Student: A tryptophan lies on a strand at this site, with acidic residues on one side and greasy ones on the other. The target is a DUF6984 domain-containing protein from Bacteroidota.

Target sequence: MQREIKQKEKDLIAYLLEQLPTNSNQYRIPLQVTELQDGGMGSIRLTDKGRHHKDLIQMQYVDVDGQMVIITLTESHAGELFELDIWKVDFSALKQYPTVEELKPLS

Starting minibinder, 79 residues: DLEEEIFEILESMDEEEADKYTEFVSSFLEWKRKAEEIFEEAASDGDFSEEEREEFEYQERKAERMLRNLQLLIEEARQ

Computed backbone of the complex, before any changes:
Amino acid sequence: MQREIKQKEKDLIAYLLEQLPTNSNQYRIPLQVTELQDGGMGSIRLTDKGRHHKDLIQMQYVDVDGQMVIITLTESHAGELFELDIWKVDFSALKQYPTVEELKPLS
Amino acid sequence: DLEEEIFEILESMDEEEADKYTEFVSSFLEWKRKAEEIFEEAASDGDFSEEEREEFEYQERKAERMLRNLQLLIEEARQ
């Protein structure tokens, strides 16, 4: 379902872009996103065209129920932001969206 | 192939450590099976709509990412 991006989603994406080893100002955070059907984990598509090319950065945090969550920001072949993927390792719905202070590198 | 590598790593662990990750692998395999069902249903007439292709690609990409992340978590636990 396409919708306006939420402030928490913008904050998370902006933080992830700041962690990239290259200059992050080449990417634009969209005003509209598409919710992905992932069982309530909160993954979103950031563009309505193109195909996944590569993962830009991965981070992790622990949800309030103690489950690890892995967050991946990706780009398309056109060099646009493609997807913010959120995978909670037990496949349950996300209980609390992360704040940037909770994030740690995946490894 | 990645699935086989994960199971081999789990077999090399003691029982308590391996139990910690077995449910993750089972959940991954169930997700991958759902992706295969989506592909089979979408391809039943021998042609993919753009929407079916995107759904299949999303499920495959997510499954592959999940598996790679599980490998990393298992390797961290073993060091």

How do they meet?

Tutor: The structures are modelled, so every binding effect we discuss is computed rather than measured. Your tryptophan is target W87, touched by M66 and N69 on the binder's third helix. Along that helix, R61, K62 and R65 face an acidic patch of target D38, D55, E83 and D85. From the second helix, binder S27 and W31 rest against target F91.

Student: Round 1 swaps in Y58V/R65K. Would that improve on our starting baseline?

Tutor: No, a large setback is predicted. Binder Y58 lies against target L36 and E83, while R65 forms salt bridges with target D55, E83 and D85. The variant cannot be placed reliably. Valine probably lacks the ring's reach, and lysine may span those acids less well than arginine, but the effects aren't separated.

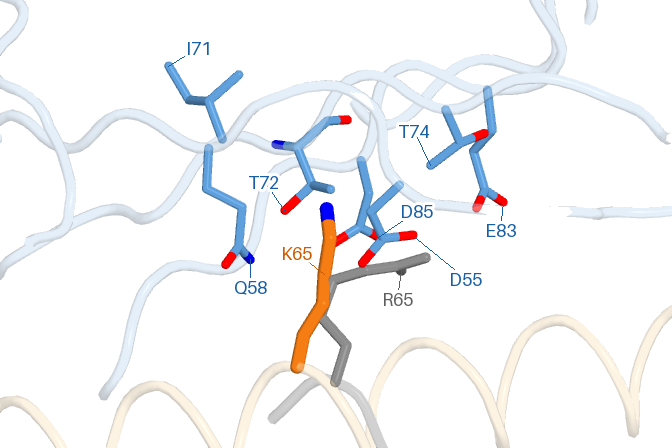
R65K is laid onto the earlier pose near target D55, E83 and D85, with the old side chain gray, the new one orange and target residues blue. The close-ups each come from a single predicted structure, whose polar contacts are dashed; a bond that most other predictions lack is treated as absent in the text.

Student: In round 2, does F24S/E57I/K62L improve binding over the baseline?

Tutor: No, predicted binding declines, and no trustworthy pose emerges. Binder E57 pairs with target R51, and K62 with target D38 and D85; hydrocarbon replacements cannot make those salt bridges. Binder F24 only grazes target V89, so the lost charges seem the likelier cause.

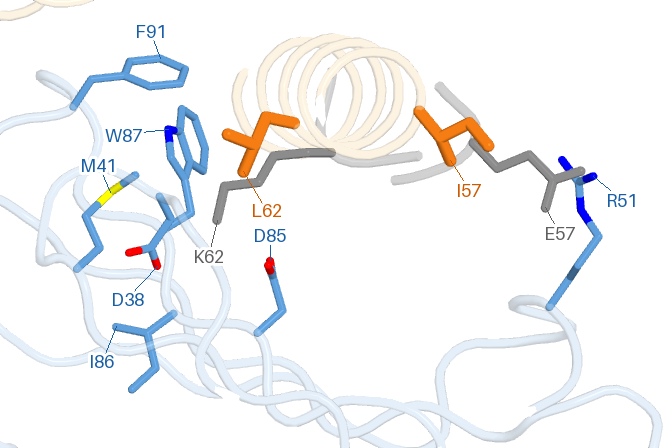
K62L and E57I appear with target D38, R51 and D85.

Student: Is round 3's K62L/E76D likely to strengthen binding?

Tutor: No, it is expected to weaken it. Binder E76 hardly reaches target L106 and S107, whereas K62 adds hydrogen bonds to target S43 and the I86 backbone to its salt bridges. The new arrangement is uncertain, but suspicion again falls on leucine among acids.

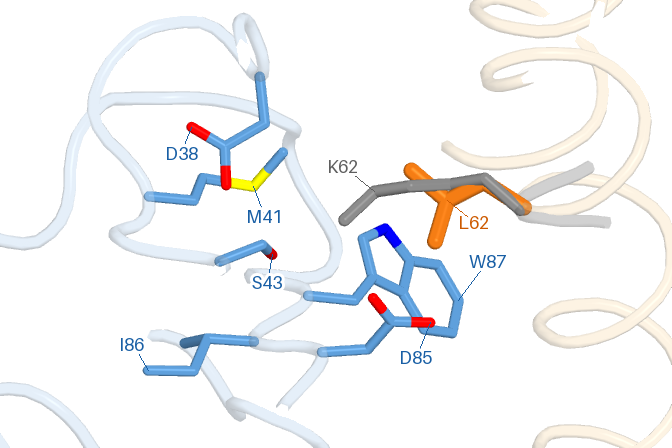
K62L is shown near target D38, S43, D85 and I86.

Student: Does E57R/K62V/M66L, in round 4, reduce binding?

Tutor: Yes, predicted binding drops sharply, leaving no dependable pose. Binder position 62 loses its charge, arginine at 57 may repel target R51, and branched leucine may fit target W87 and F91 less well than flexible methionine. Any of these could contribute.

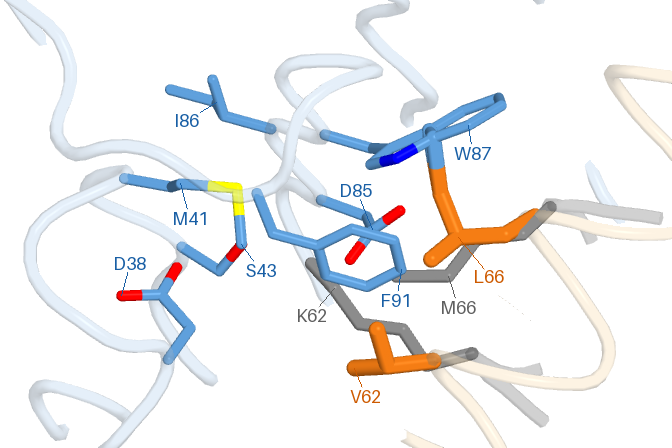
K62V and M66L are drawn with target D85, W87 and F91.

Student: Does round 5's W31E/R61L hold on as well as the baseline?

Tutor: No, it is predicted to hold less well, and its placement is unresolved. Binder W31 leans on target D38 and F91, so glutamate would bring like charges together. Leucine at 61 also gives up a salt bridge to target E83.

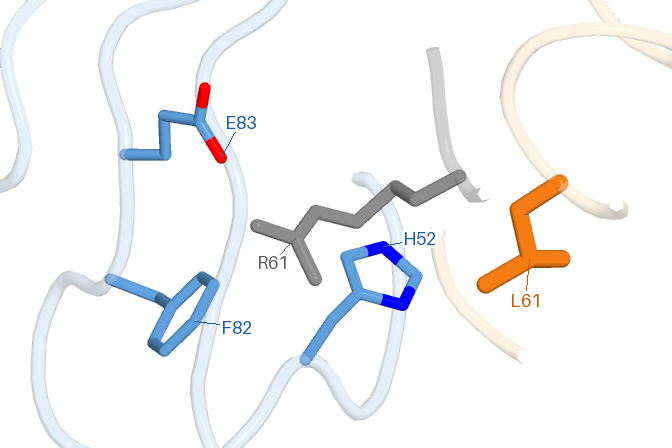
R61L sits beside target H52, F82 and E83.

Student: Round 6 is R61K alone. Stronger binder, weaker binder or no change?

Tutor: Much stronger in the prediction, and it becomes the baseline. Arginine touches target H52 and pairs with E83; lysine instead hydrogen-bonds to both the backbone and side chain of H52. The binder shifts, bringing its F24 against target Q67, its E54 against R51 and its Y58 against H52, while losing contacts including its E57 salt bridge. The smaller cation plausibly allows a better seating.

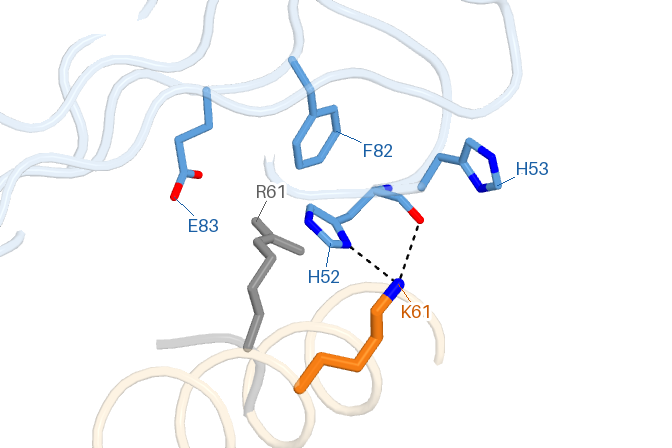
R61K is shown with target H52, H53 and E83.

Student: Would trading this baseline for round 7's K62Y be an improvement?

Tutor: No, the computed setback is large. Binder K62 now pairs with target E83 and D85. Tyrosine still touches and hydrogen-bonds to D85, and binder E76 gains a hydrogen bond to target Q60, yet that doesn't compensate. This lone swap suggests that positive charge matters at 62.

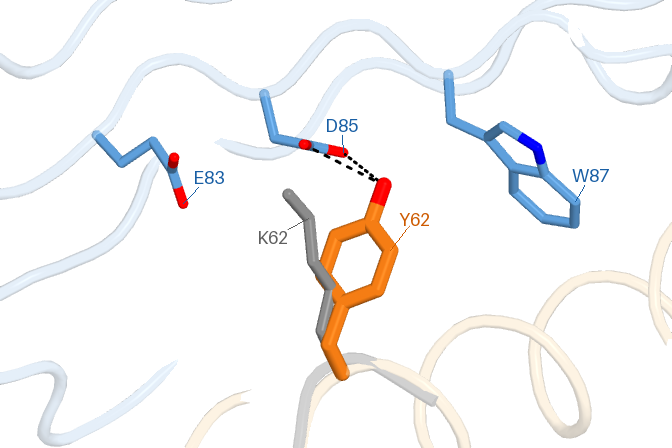
K62Y appears beside target E83, D85 and W87.

Student: Compared with the baseline, does round 8's F24Y/Y58R/K61Q bind better?

Tutor: No, modelled binding declines. Binder R58 forms a salt bridge with target E83 but gives up tyrosine's packing against H52 and F82. Binder Q61 keeps the hydrogen bond to the H52 side chain but loses the backbone one, and Y24 leaves target Q67. These losses apparently outweigh even a restored bridge from binder E57 to target R51.

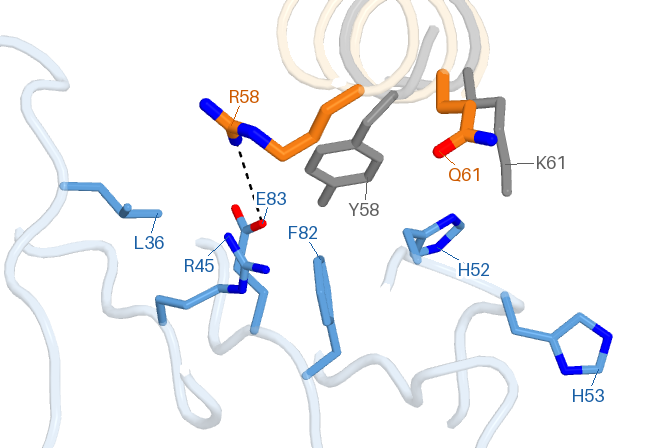
Y58R and K61Q are drawn with target H52, F82 and E83.

Student: Is L73H/E76H likely to strengthen binding in round 9?

Tutor: No, it is predicted to weaken it greatly, with no reliable placement. Binder L73 nestles against target M68, I70 and L106, while E76 merely brushes target Q60 and K104. Polar histidine on that greasy patch is the likelier problem, though the swaps aren't tested apart.

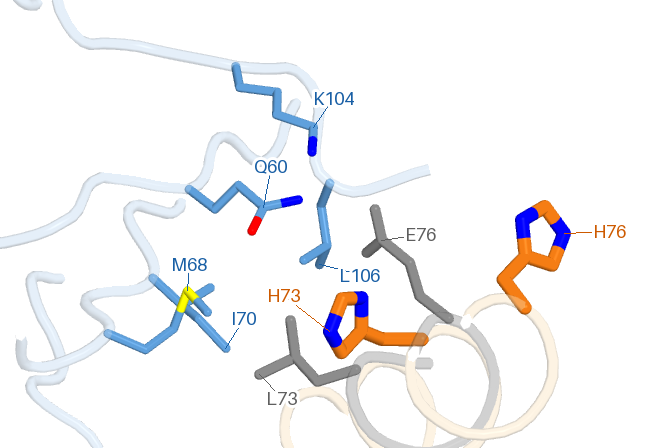
L73H and E76H are laid onto the earlier pose near target Q60, M68, I70 and L106.

Student: Does round 10's F24Y/F28V reduce binding?

Tutor: No, predicted binding increases, and both swaps join the baseline. Binder Y24 turns phenylalanine's packing against target Q67 into a hydrogen bond, keeps V89 and adds D90. Binder F28 scarcely meets target F91, but the smaller valine settles against both W87 and F91. Binder L73 does lose target I70. Since F24Y also appears in round 8, without that hydrogen bond, its value may depend on its company.

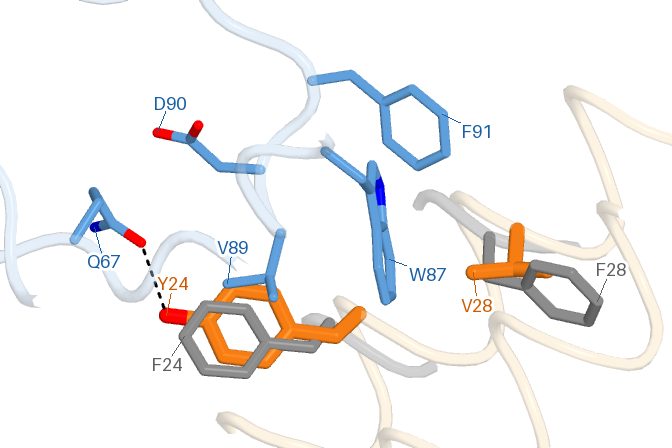
F24Y and F28V appear with target Q67, W87, V89, D90 and F91.

Student: In round 11, does E54Q/K61T/M66V still hold on as well?

Tutor: No, its modelled hold is far weaker. Binder T61 touches target H52 without lysine's hydrogen bonds, V66 keeps target W87 but loses F91, and Q54 leaves target R51. The pose shifts, gaining some contacts but breaking binder Y24's bond to target Q67 and binder E55's bridge to target R45. Shorter side chains at 61 and 66 may simply lack reach.

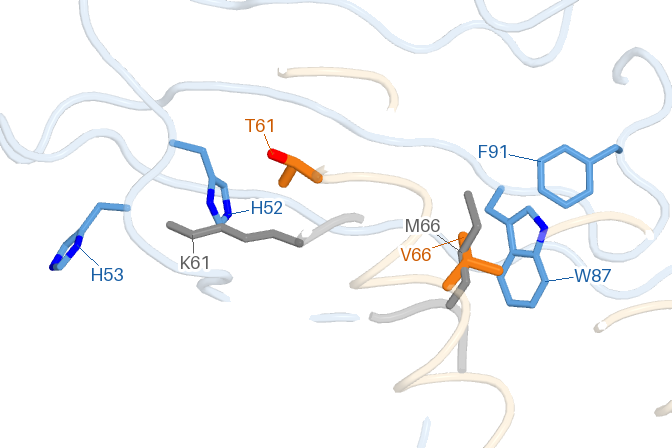
K61T and M66V are shown with target H52, W87 and F91.

Student: Where does round 12's D1S/E3L/M66R belong: stronger, weaker or unchanged?

Tutor: Stronger, by prediction, and all three swaps carry forward. Binder R66 gives up methionine's contact with target F91, but stays against W87 and adds a salt bridge to D85. A long stem with a charged tip suits this border between ring and acid. Binder positions 1 and 3 make no lasting target contact, so M66R is the plausible contributor, though it isn't isolated.

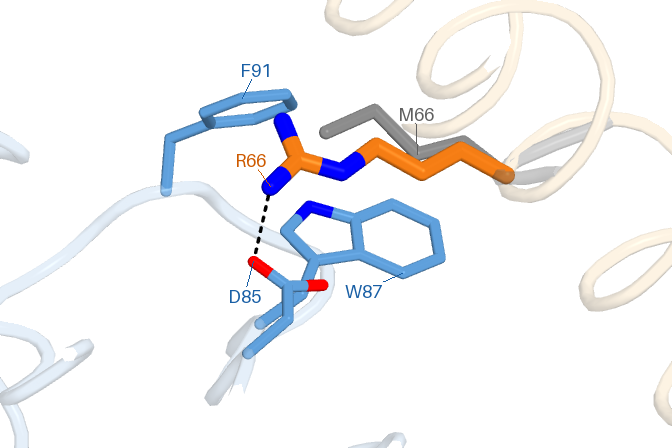
M66R is drawn beside target D85, W87 and F91.

Student: Would Y21F, in round 13, improve our design?

Tutor: No, it is a large predicted setback. Neither ring at binder position 21 steadily touches the target. Elsewhere, binder Y24 loses its bond to target Q67 and its contact with D90, while binder L73 and E76 gain target I70 and Q60. The effect may be indirect; the contacts don't explain its size.

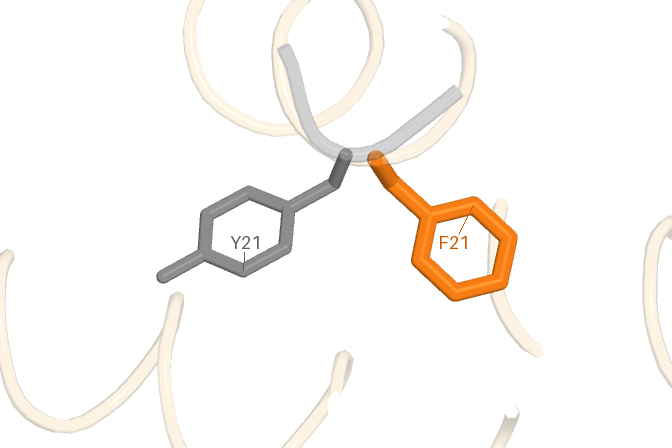
Y21F is shown with the old binder laid onto the new pose.

Student: Does round 14's E57T bind better than the baseline?

Tutor: No, predicted binding is on a par, so the baseline stays. Binder E57 no longer pairs with target R51 in this pose, and threonine finds no regular partner either, so there seems little to lose.

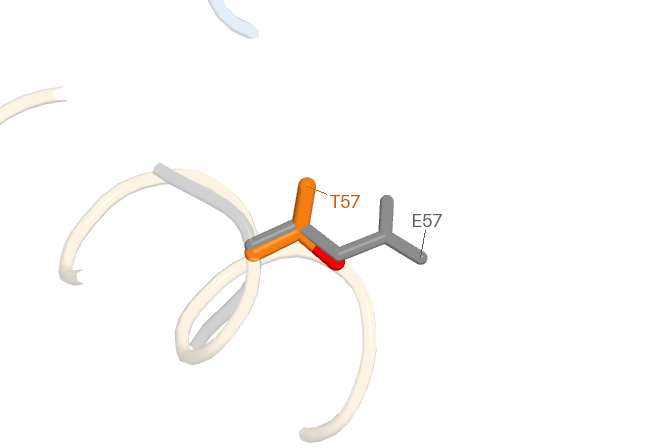
E57T is shown on the binder, with no target residue close enough to draw.

Student: Is E54D/N69A likely to strengthen binding in round 15?

Tutor: No, it is expected to be neutral, and isn't kept. Either acid at binder position 54 rests against target R51. Alanine at 69 retains target I70 but loses L106 and the hydrogen bond to target Q58. That bond may be worth little more than bonding to water.

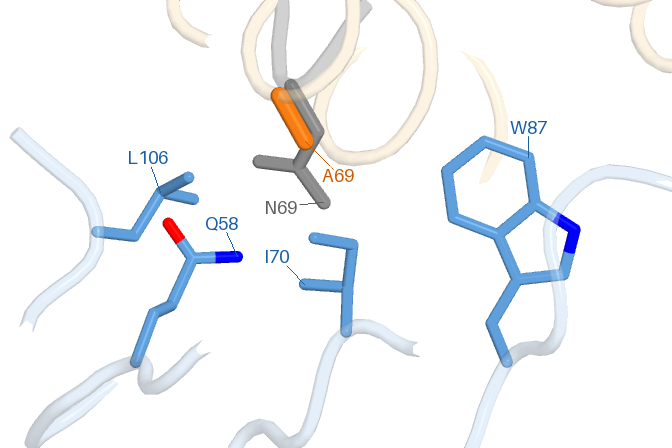
N69A appears with target Q58, I70, W87 and L106.

Student: Does round 16's Y24D/K61D/L73Y reduce binding?

Tutor: Yes, computed binding falls. The short aspartates at binder positions 24 and 61 lose the hydrogen bonds to target Q67 and H52, and hardly reach the surface. Binder Y73 keeps target M68, but both it and binder L72 lose target L106. The blame can't be divided among the swaps.

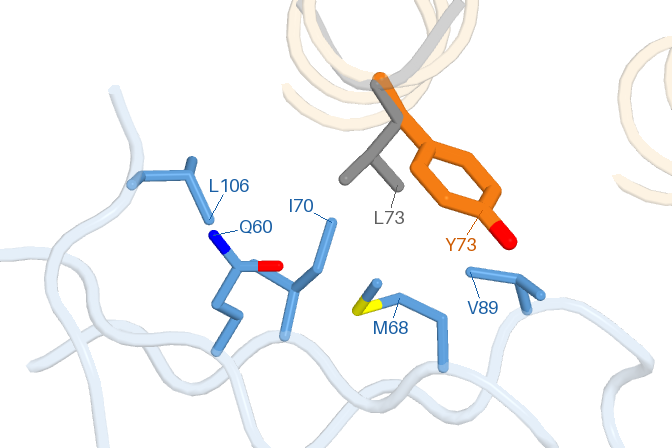
L73Y is drawn with target M68, I70 and L106.

Student: Which design comes out best overall?

Tutor: The round 12 design, carrying D1S/E3L/F24Y/F28V/R61K/M66R. It is predicted to bind far better than the start, with a confidently modelled interface.

Its sequence: SLLEEIFEILESMDEEEADKYTEYVSSVLEWKRKAEEIFEEAASDGDFSEEEREEFEYQEKKAERRLRNLQLLIEEARQ

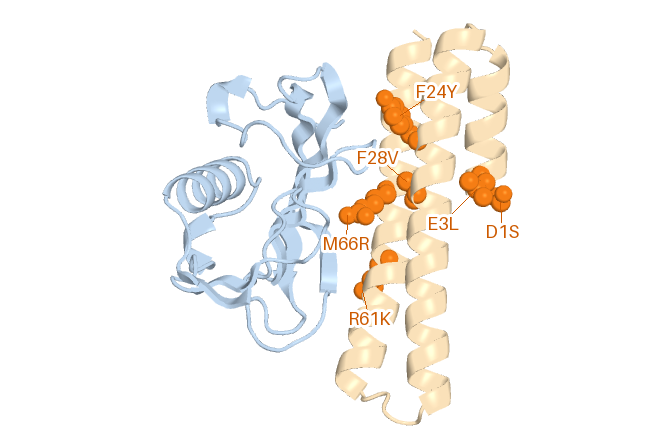
The whole final complex shows the target in pale blue and the binder in pale orange, with side chains that differ from the start as orange spheres.

Student: So what does this target want from a binder?

Tutor: The predictions favor long, positive side chains along the third helix: lysine at 61 to hydrogen-bond with target H52, lysine at 62 for target E83 and D85, arginine at 65 for target D55 and D85, and arginine at 66 where target D85 meets W87. Single swaps support the lysines most directly.

Around that charged center, they favor close packing: binder Y58 against target H52 and F82, binder L73 against target M68 and L106, binder V28 and W31 against target F91, and binder Y24 reaching target Q67 with its hydroxyl. Binder positions 54, 57 and 69 tolerate the changes in the neutral rounds.

They argue against removing the charge at 62 and, from combined swaps only, against short side chains at 24 and 61 or polar rings at 73. They also favor keeping binder Y21, even though it makes no lasting contact with the target.